Substitutions in a minibinder designed against an Activator of Hsp90 ATPase homologue 1/2-like C-terminal domain-containing protein

Target sequence: MKPTSEKSTRTPRAKKPALRTTTIKQKEFIRAKPVEIYDALLNEQKHSAFTGARATCERRVGGRFTAWDGYISGKNLKLENASRIVQEWKTTEWPSGCKPSLLELKFKVKGRGTEVTMIQKNVPSIQADNYRRGWIDYYWQPLKKYFSGNRWKTSFEF

Starting binder sequence: QESLAELMREAERLARQLKRTDSSKEAKFLKRNMRRVLKQMRKALRERREARERGASQEEQEQIEQRIRFYRHRMEIKRAAMRELLRQ

Here is the predicted structure of the unmutated complex.
Amino acid sequence: MKPTSEKSTRTPRAKKPALRTTTIKQKEFIRAKPVEIYDALLNEQKHSAFTGARATCERRVGGRFTAWDGYISGKNLKLENASRIVQEWKTTEWPSGCKPSLLELKFKVKGRGTEVTMIQKNVPSIQADNYRRGWIDYYWQPLKKYFSGNRWKTSFEF
Amino acid sequence: QESLAELMREAERLARQLKRTDSSKEAKFLKRNMRRVLKQMRKALRERREARERGASQEEQEQIEQRIRFYRHRMEIKRAAMRELLRQ
Repeated sequence: MKPTSEKSTRTPRAKKPALRTTTIKQKEFIRAKPVEIYDALLNEQKHSAFTGARATCERRVGGRFTAWDGYISGKNLKLENASRIVQEWKTTEWPSGCKPSLLELKFKVKGRGTEVTMIQKNVPSIQADNYRRGWIDYYWQPLKKYFSGNRWKTSFEF
Repeated sequence: QESLAELMREAERLARQLKRTDSSKEAKFLKRNMRRVLKQMRKALRERREARERGASQEEQEQIEQRIRFYRHRMEIKRAAMRELLRQ
């Protein structure tokens, strides 16, 4: 009679159902040239300056980036100068097993500034309202202030 | 409502409790990231004290307050996630 030779076999753990995802769409106007906004998002010193928190960026396709002291992280997928950024994008609050979001930013001249169009796909639905608010509070408002001429400036008014 | 000091104490308490009771990768990740948020909050609070002491500009002080609000939101979200893991 043979002894039982088998250590516990790993039974595959049943996968939890995938969390539902949604798309965030936002459109913002910023009084700066497209290239200036594009550069501020991809230059780690400028990104750190307008958020007030540390950012890093390997500015190339396939390069990794972080923002907000590592809360945000991802990978650059497309870098079309002054016109379009596509990134994999997630946070430290991302549900386990969910893919990163797909973030697209487009920059188009509009009047005396830039229309920034954001489409963010594959956002976990339960977190989407937090990210909608977060984009406004921690990106769009800071960027508008950064380009308003009042942030950190020496006055030229007489 | 809840003071920032109360939130920080609760966050530290939950992180310690989770460390003792849950060794999963999810729990380790959540604990590690809460500790990072707490470190950044303490840094922002020191910077706020120093900026007030030297009379820093309104713009600089508001940017520090923005970081404090940001990290408060992170702690609240992570606290809810930690409570859920501990309930299981």

All structures and effects described here were computed, not measured, with each outcome drawn from a comparison of predicted interfaces.

The first design introduced R67K and F70I into the starting binder, the initial parent, and interaction with the target was predicted to be strongly disfavoured. In the parent's third helix, R67 had hydrogen-bonded to the backbone of target G52 and packed against G52 and W68, while F70 lay against target W68, Y71 and Y138. The variant could not be placed reliably. A shorter cation and the loss of an aromatic ring were both plausible causes.

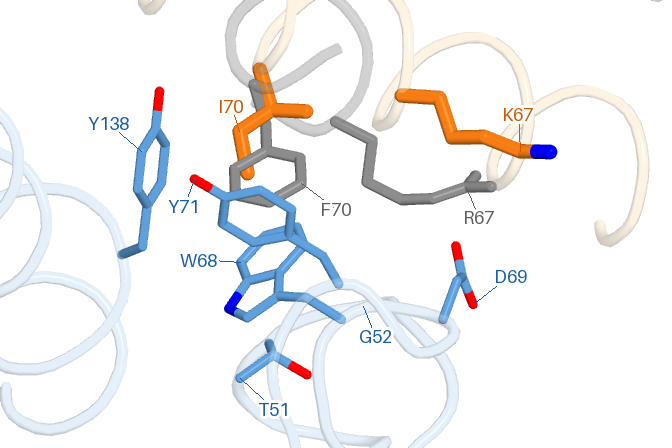
R67K and F70I near target G52, W68, Y71 and Y138, with old side chains in gray, new ones in orange and target residues in blue. In every panel, a dashed line is a polar contact in that particular model; the discussion ignores those that don't recur across predictions.

The Q63M/R67E variant behaved in the model as a severely compromised binder. Binder Q63, one helical turn before R67, had hydrogen-bonded to the backbone of target A49 and packed on W152. No dependable complex emerged. Neither methionine nor glutamate can donate a side-chain hydrogen bond to a backbone carbonyl, which may have left this edge of the site unanchored.

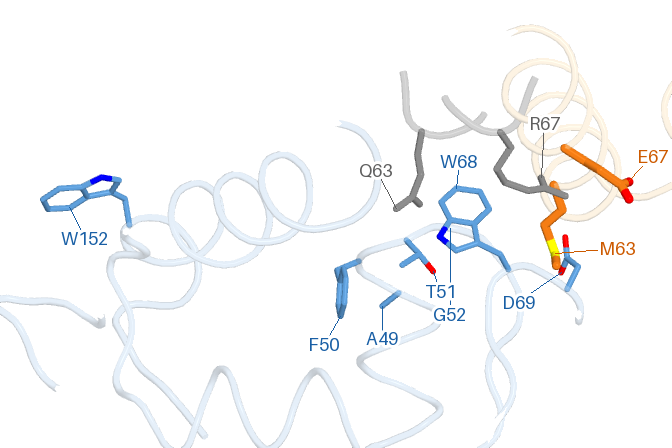
Q63M and R67E near target A49, G52, W68 and W152.

Pairing Q63M with R74M gave a worse predicted binder. Binder M63 only grazed target residues A49 to G52, and M74 kept the packing on target Y71 but lost the salt bridge to E93. Binder Q66 gained a hydrogen bond to the target F50 backbone and a contact with P142, apparently too little to offset the two polar losses.

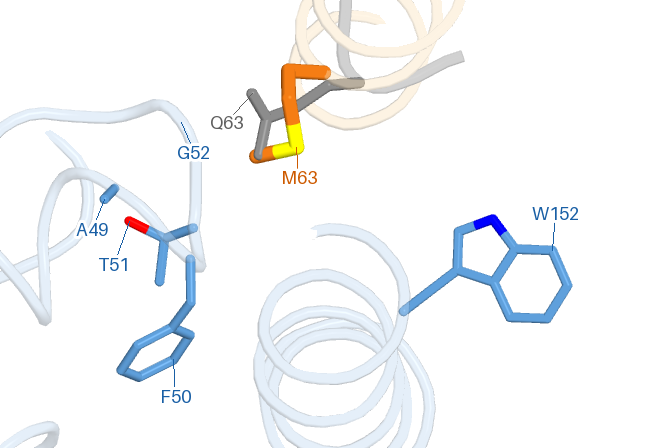
Q63M beside target A49, F50, T51, G52 and W152.

With Q40Y and H73W, binding was predicted to be disfavoured. In the binder's second helix, Y40 packed on target D69 as the glutamine had. In the third, H73 had only brushed target Y138, whereas W73 reached N130, R133, G134 and Y138. Polar contacts formed elsewhere, although binder I77 lost its packing on target E93. These mostly added contacts did not explain the decline.

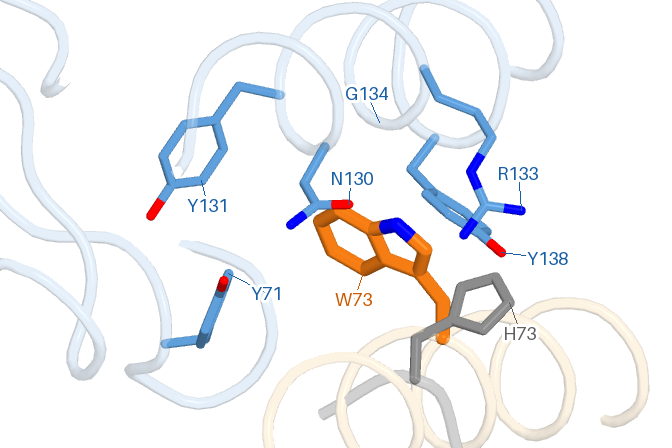
H73W beside target N130, R133, G134 and Y138.

The F70H/I77V design was modelled as a much poorer binder. It placed a smaller, more polar ring at the position facing target W68, Y71 and Y138, and shortened the side chain that had rested on target E93. No binding mode was resolved with confidence, so the effects of the two substitutions could not be separated.

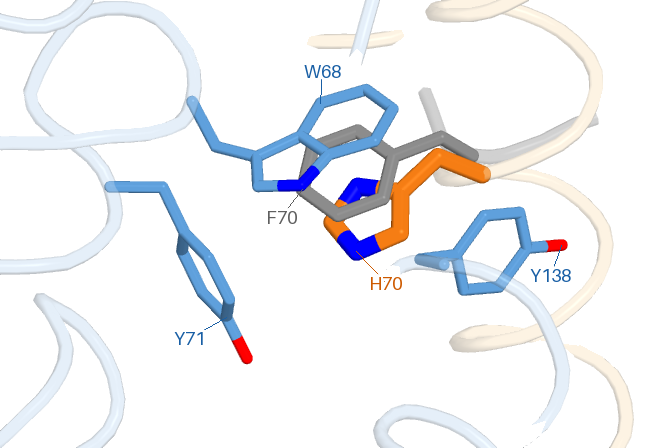
F70H near target W68, Y71 and Y138.

S57Y with K78S yielded a far worse predicted binder. The binder's loop residue S57 had skimmed target W152, and the tyrosine found no lasting contact. Binder K78 had hydrogen-bonded to target T92 and formed a salt bridge with E93, whereas serine offered only a hydrogen bond to E93. The binder shifted and lost contacts with target A49, D69 and T92, suggesting that the long, charged lysine may have helped hold it in register.

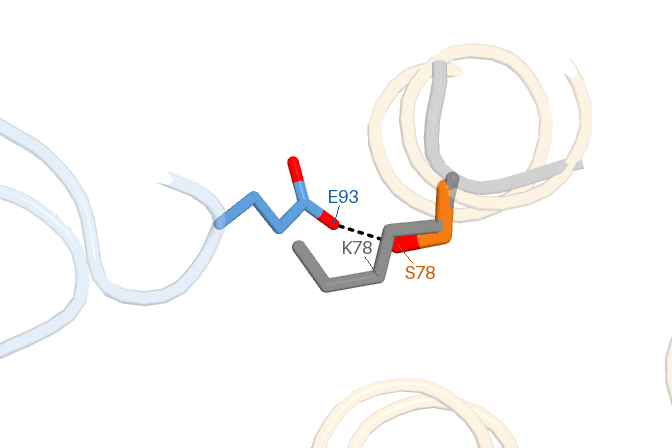
K78S beside target E93, with the old binder laid onto the new pose.

In the F70L/R74Q design, the predicted interaction was heavily disfavoured. Leucine kept binder position 70 hydrophobic but removed its ring, and glutamine removed the charge that had paired with target E93. The position of the binder became uncertain, possibly because both replaced residues had packed on target Y71.

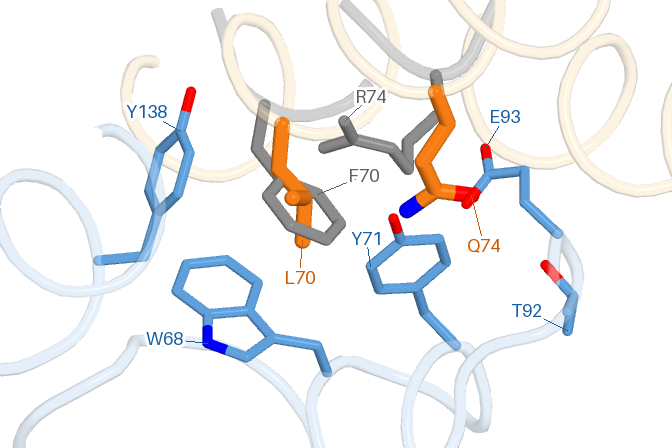
F70L and R74Q near target W68, Y71, E93 and Y138.

The E59G/F70V variant also behaved as a greatly compromised binder in the prediction. Binder E59 had made only marginal contact with target N150, R151 and W152, and the variant had no credible placement. Glycine may have destabilised the third helix, and valine was probably too small to span the target's aromatic cluster.

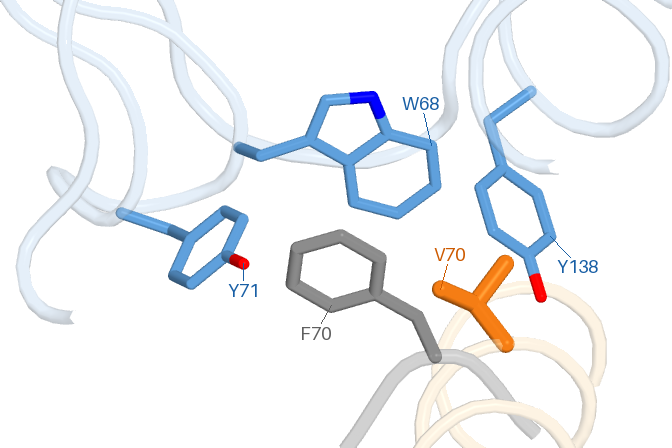
F70V near target W68, Y71 and Y138.

F70H combined with I77M produced a much worse predicted binder. Binder H70 packed on target W68 and Y71 but not Y138, and M77 lay against target N130 and R133 instead of E93. The binder moved, with its F29 leaving target T92 for P95 and I126. The longer methionine may have encouraged this displacement, though it was not tested alone.

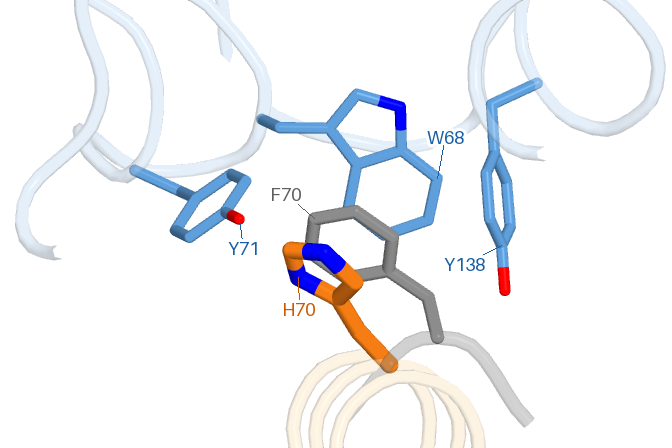
F70H beside target W68, Y71 and Y138.

Under N33D and H73W, interaction with the target was predicted to be favoured. In the binder's second helix, D33 kept the packing on target T92 and added a hydrogen bond, for which a carboxylate is a good acceptor. Binder W73 spread across target Y71, N130, Y131, G134 and Y138, where glycine probably left room for the large ring. Binder Q66 gained contacts with target F50 and P142, and the R69 backbone hydrogen-bonded to target Y138, although Q40 left target D69 and R74 lost its salt bridge. Since H73W had fared worse alongside Q40Y, its value appeared to depend on context. This design became the parent.

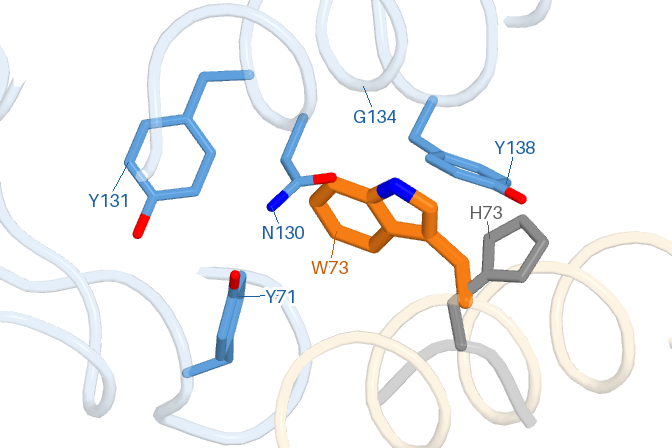
H73W beside target Y71, N130, Y131, G134 and Y138.

Adding F29Q and F70I to the new parent gave a variant that was modelled as a severely weakened binder. Binder F29, in the second helix, had packed on target T92. The complex could not be predicted with confidence. Removing two aromatic rings probably reduced nonpolar packing in two separate parts of the site.

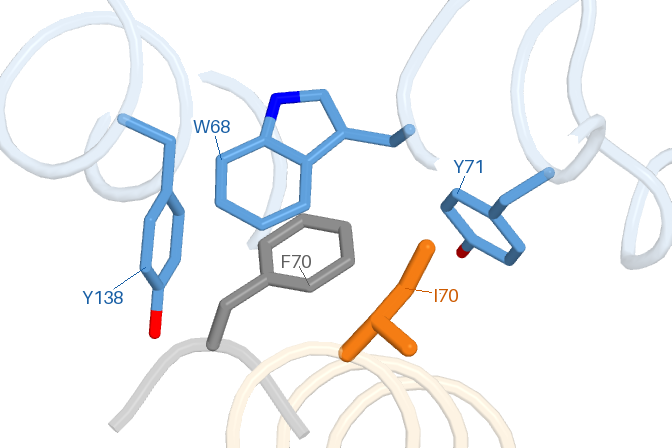
F70I near target W68, Y71 and Y138.

R74A with K78R made a far worse predicted binder. Binder A74 lost the packing on target Y71 and made no consistent contact. R78 kept the salt bridge to target E93, hydrogen-bonded to T92 and reached Y71, but binder D33 now sat close to the like-charged E93. That repulsion and the space vacated at position 74 may have outweighed the gains.

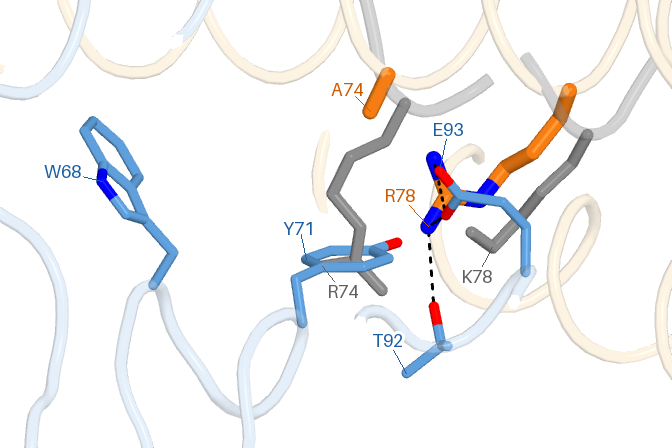
R74A and K78R beside target W68, Y71, T92 and E93.

With R69K and F70Y, binding was predicted to be strongly disfavoured. Binder K69 kept its backbone hydrogen bond to target Y138 and gained a salt bridge to D137, while Y70 retained target W68 and Y138 but lost Y71. The binder was displaced, forming other salt bridges but breaking hydrogen bonds to target F50, T51 and T92. The added hydroxyl may have fitted poorly among the target's rings.

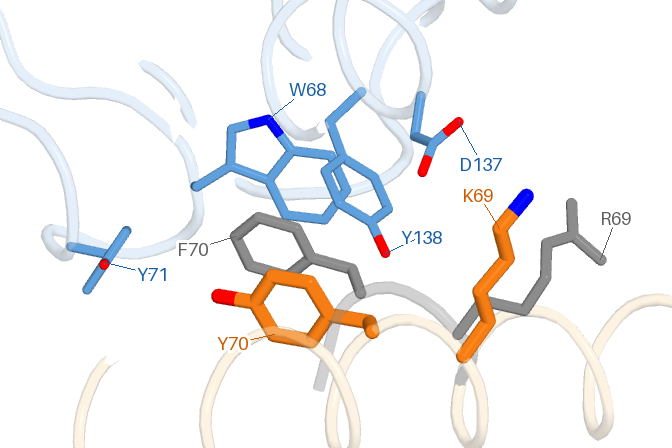
R69K and F70Y beside target W68, Y71, D137 and Y138.

The Y71L/R74M variant behaved computationally as a badly compromised binder. The binder's own Y71 had hydrogen-bonded to target D69, and leucine, lacking a hydroxyl, made no stable contact. Binder M74 still packed on target Y71. The binder shifted and lost its hydrogen bonds to the target F50 and G52 backbones, consistent with a role for the tyrosine in fixing the helix's orientation.

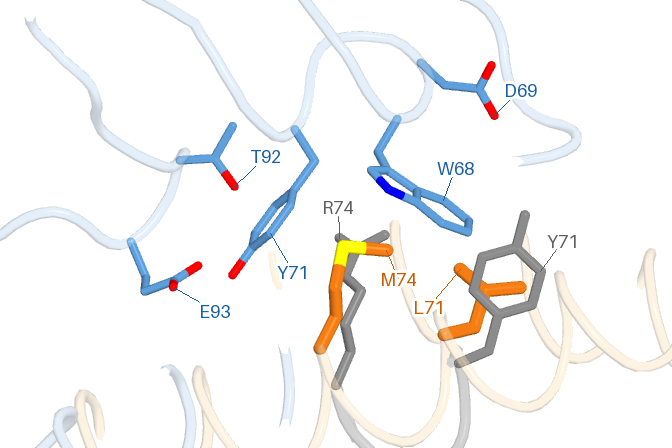
Y71L and R74M beside target W68, D69, Y71 and E93.

Q66L with F70H gave a better predicted binder. Binder Q66 had hydrogen-bonded to the backbones of target F50 and T51 and packed on P142. Leucine gave up those bonds and packed against target T51, W68, Y138 and P142, a largely nonpolar surface suited to it. One turn along, H70 kept the phenylalanine's contacts with target W68, Y71 and Y138. F70H had accompanied large declines when binder I77 was also replaced, so the retained isoleucine or the surrounding L66 and W73 may have supported the smaller ring. Neither substitution was isolated, and both were carried forward.

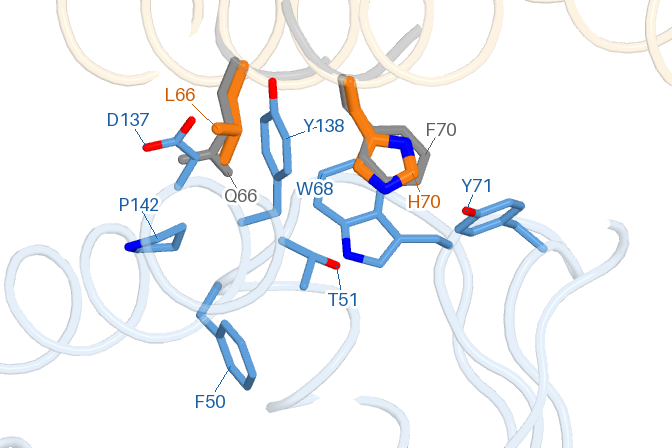
Q66L and F70H beside target T51, W68, Y71, Y138 and P142.

This was the best design overall. It carried N33D, Q66L, F70H and H73W, had a confidently modelled interface and was predicted to bind better than the starting design.

Final binder sequence: QESLAELMREAERLARQLKRTDSSKEAKFLKRDMRRVLKQMRKALRERREARERGASQEEQEQIELRIRHYRWRMEIKRAAMRELLRQ

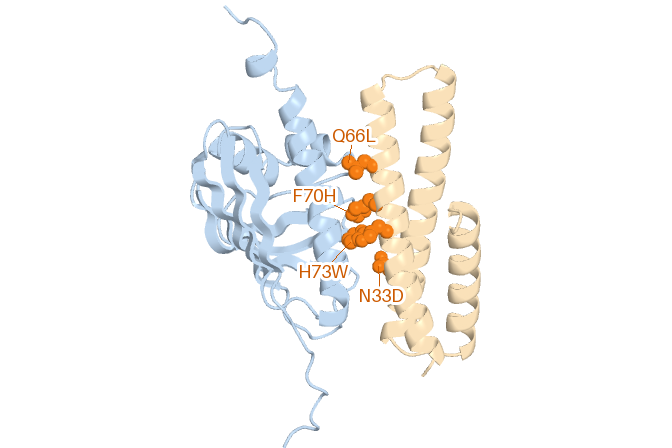
The whole final complex, with the target in pale blue, the binder in pale orange and side chains that differ from the start as orange spheres.

Within the limits of paired substitutions, the predictions favoured a binder whose third helix covered target W68, Y71 and Y138. The best arrangement had leucine at binder position 66, a compact ring at 70 (phenylalanine, or histidine in the final context) and tryptophan at 73 over target G134. Around this core, the predictions favoured hydrogen-bond donors at binder Q63 and R67 for the target backbone near G52, and binder Y71 for target D69. Near the target's T92 and E93, they favoured binder F29, an acceptor at 33, I77 and a lysine at 78, with R74 resting on target Y71. Changes to avoid were those found only in poorer designs, notably aliphatic residues or tyrosine at binder position 70 and any tested replacement of Q63, R67, Y71, R74, I77 or K78. New salt bridges did not compensate in the models when the binder slid from its original position.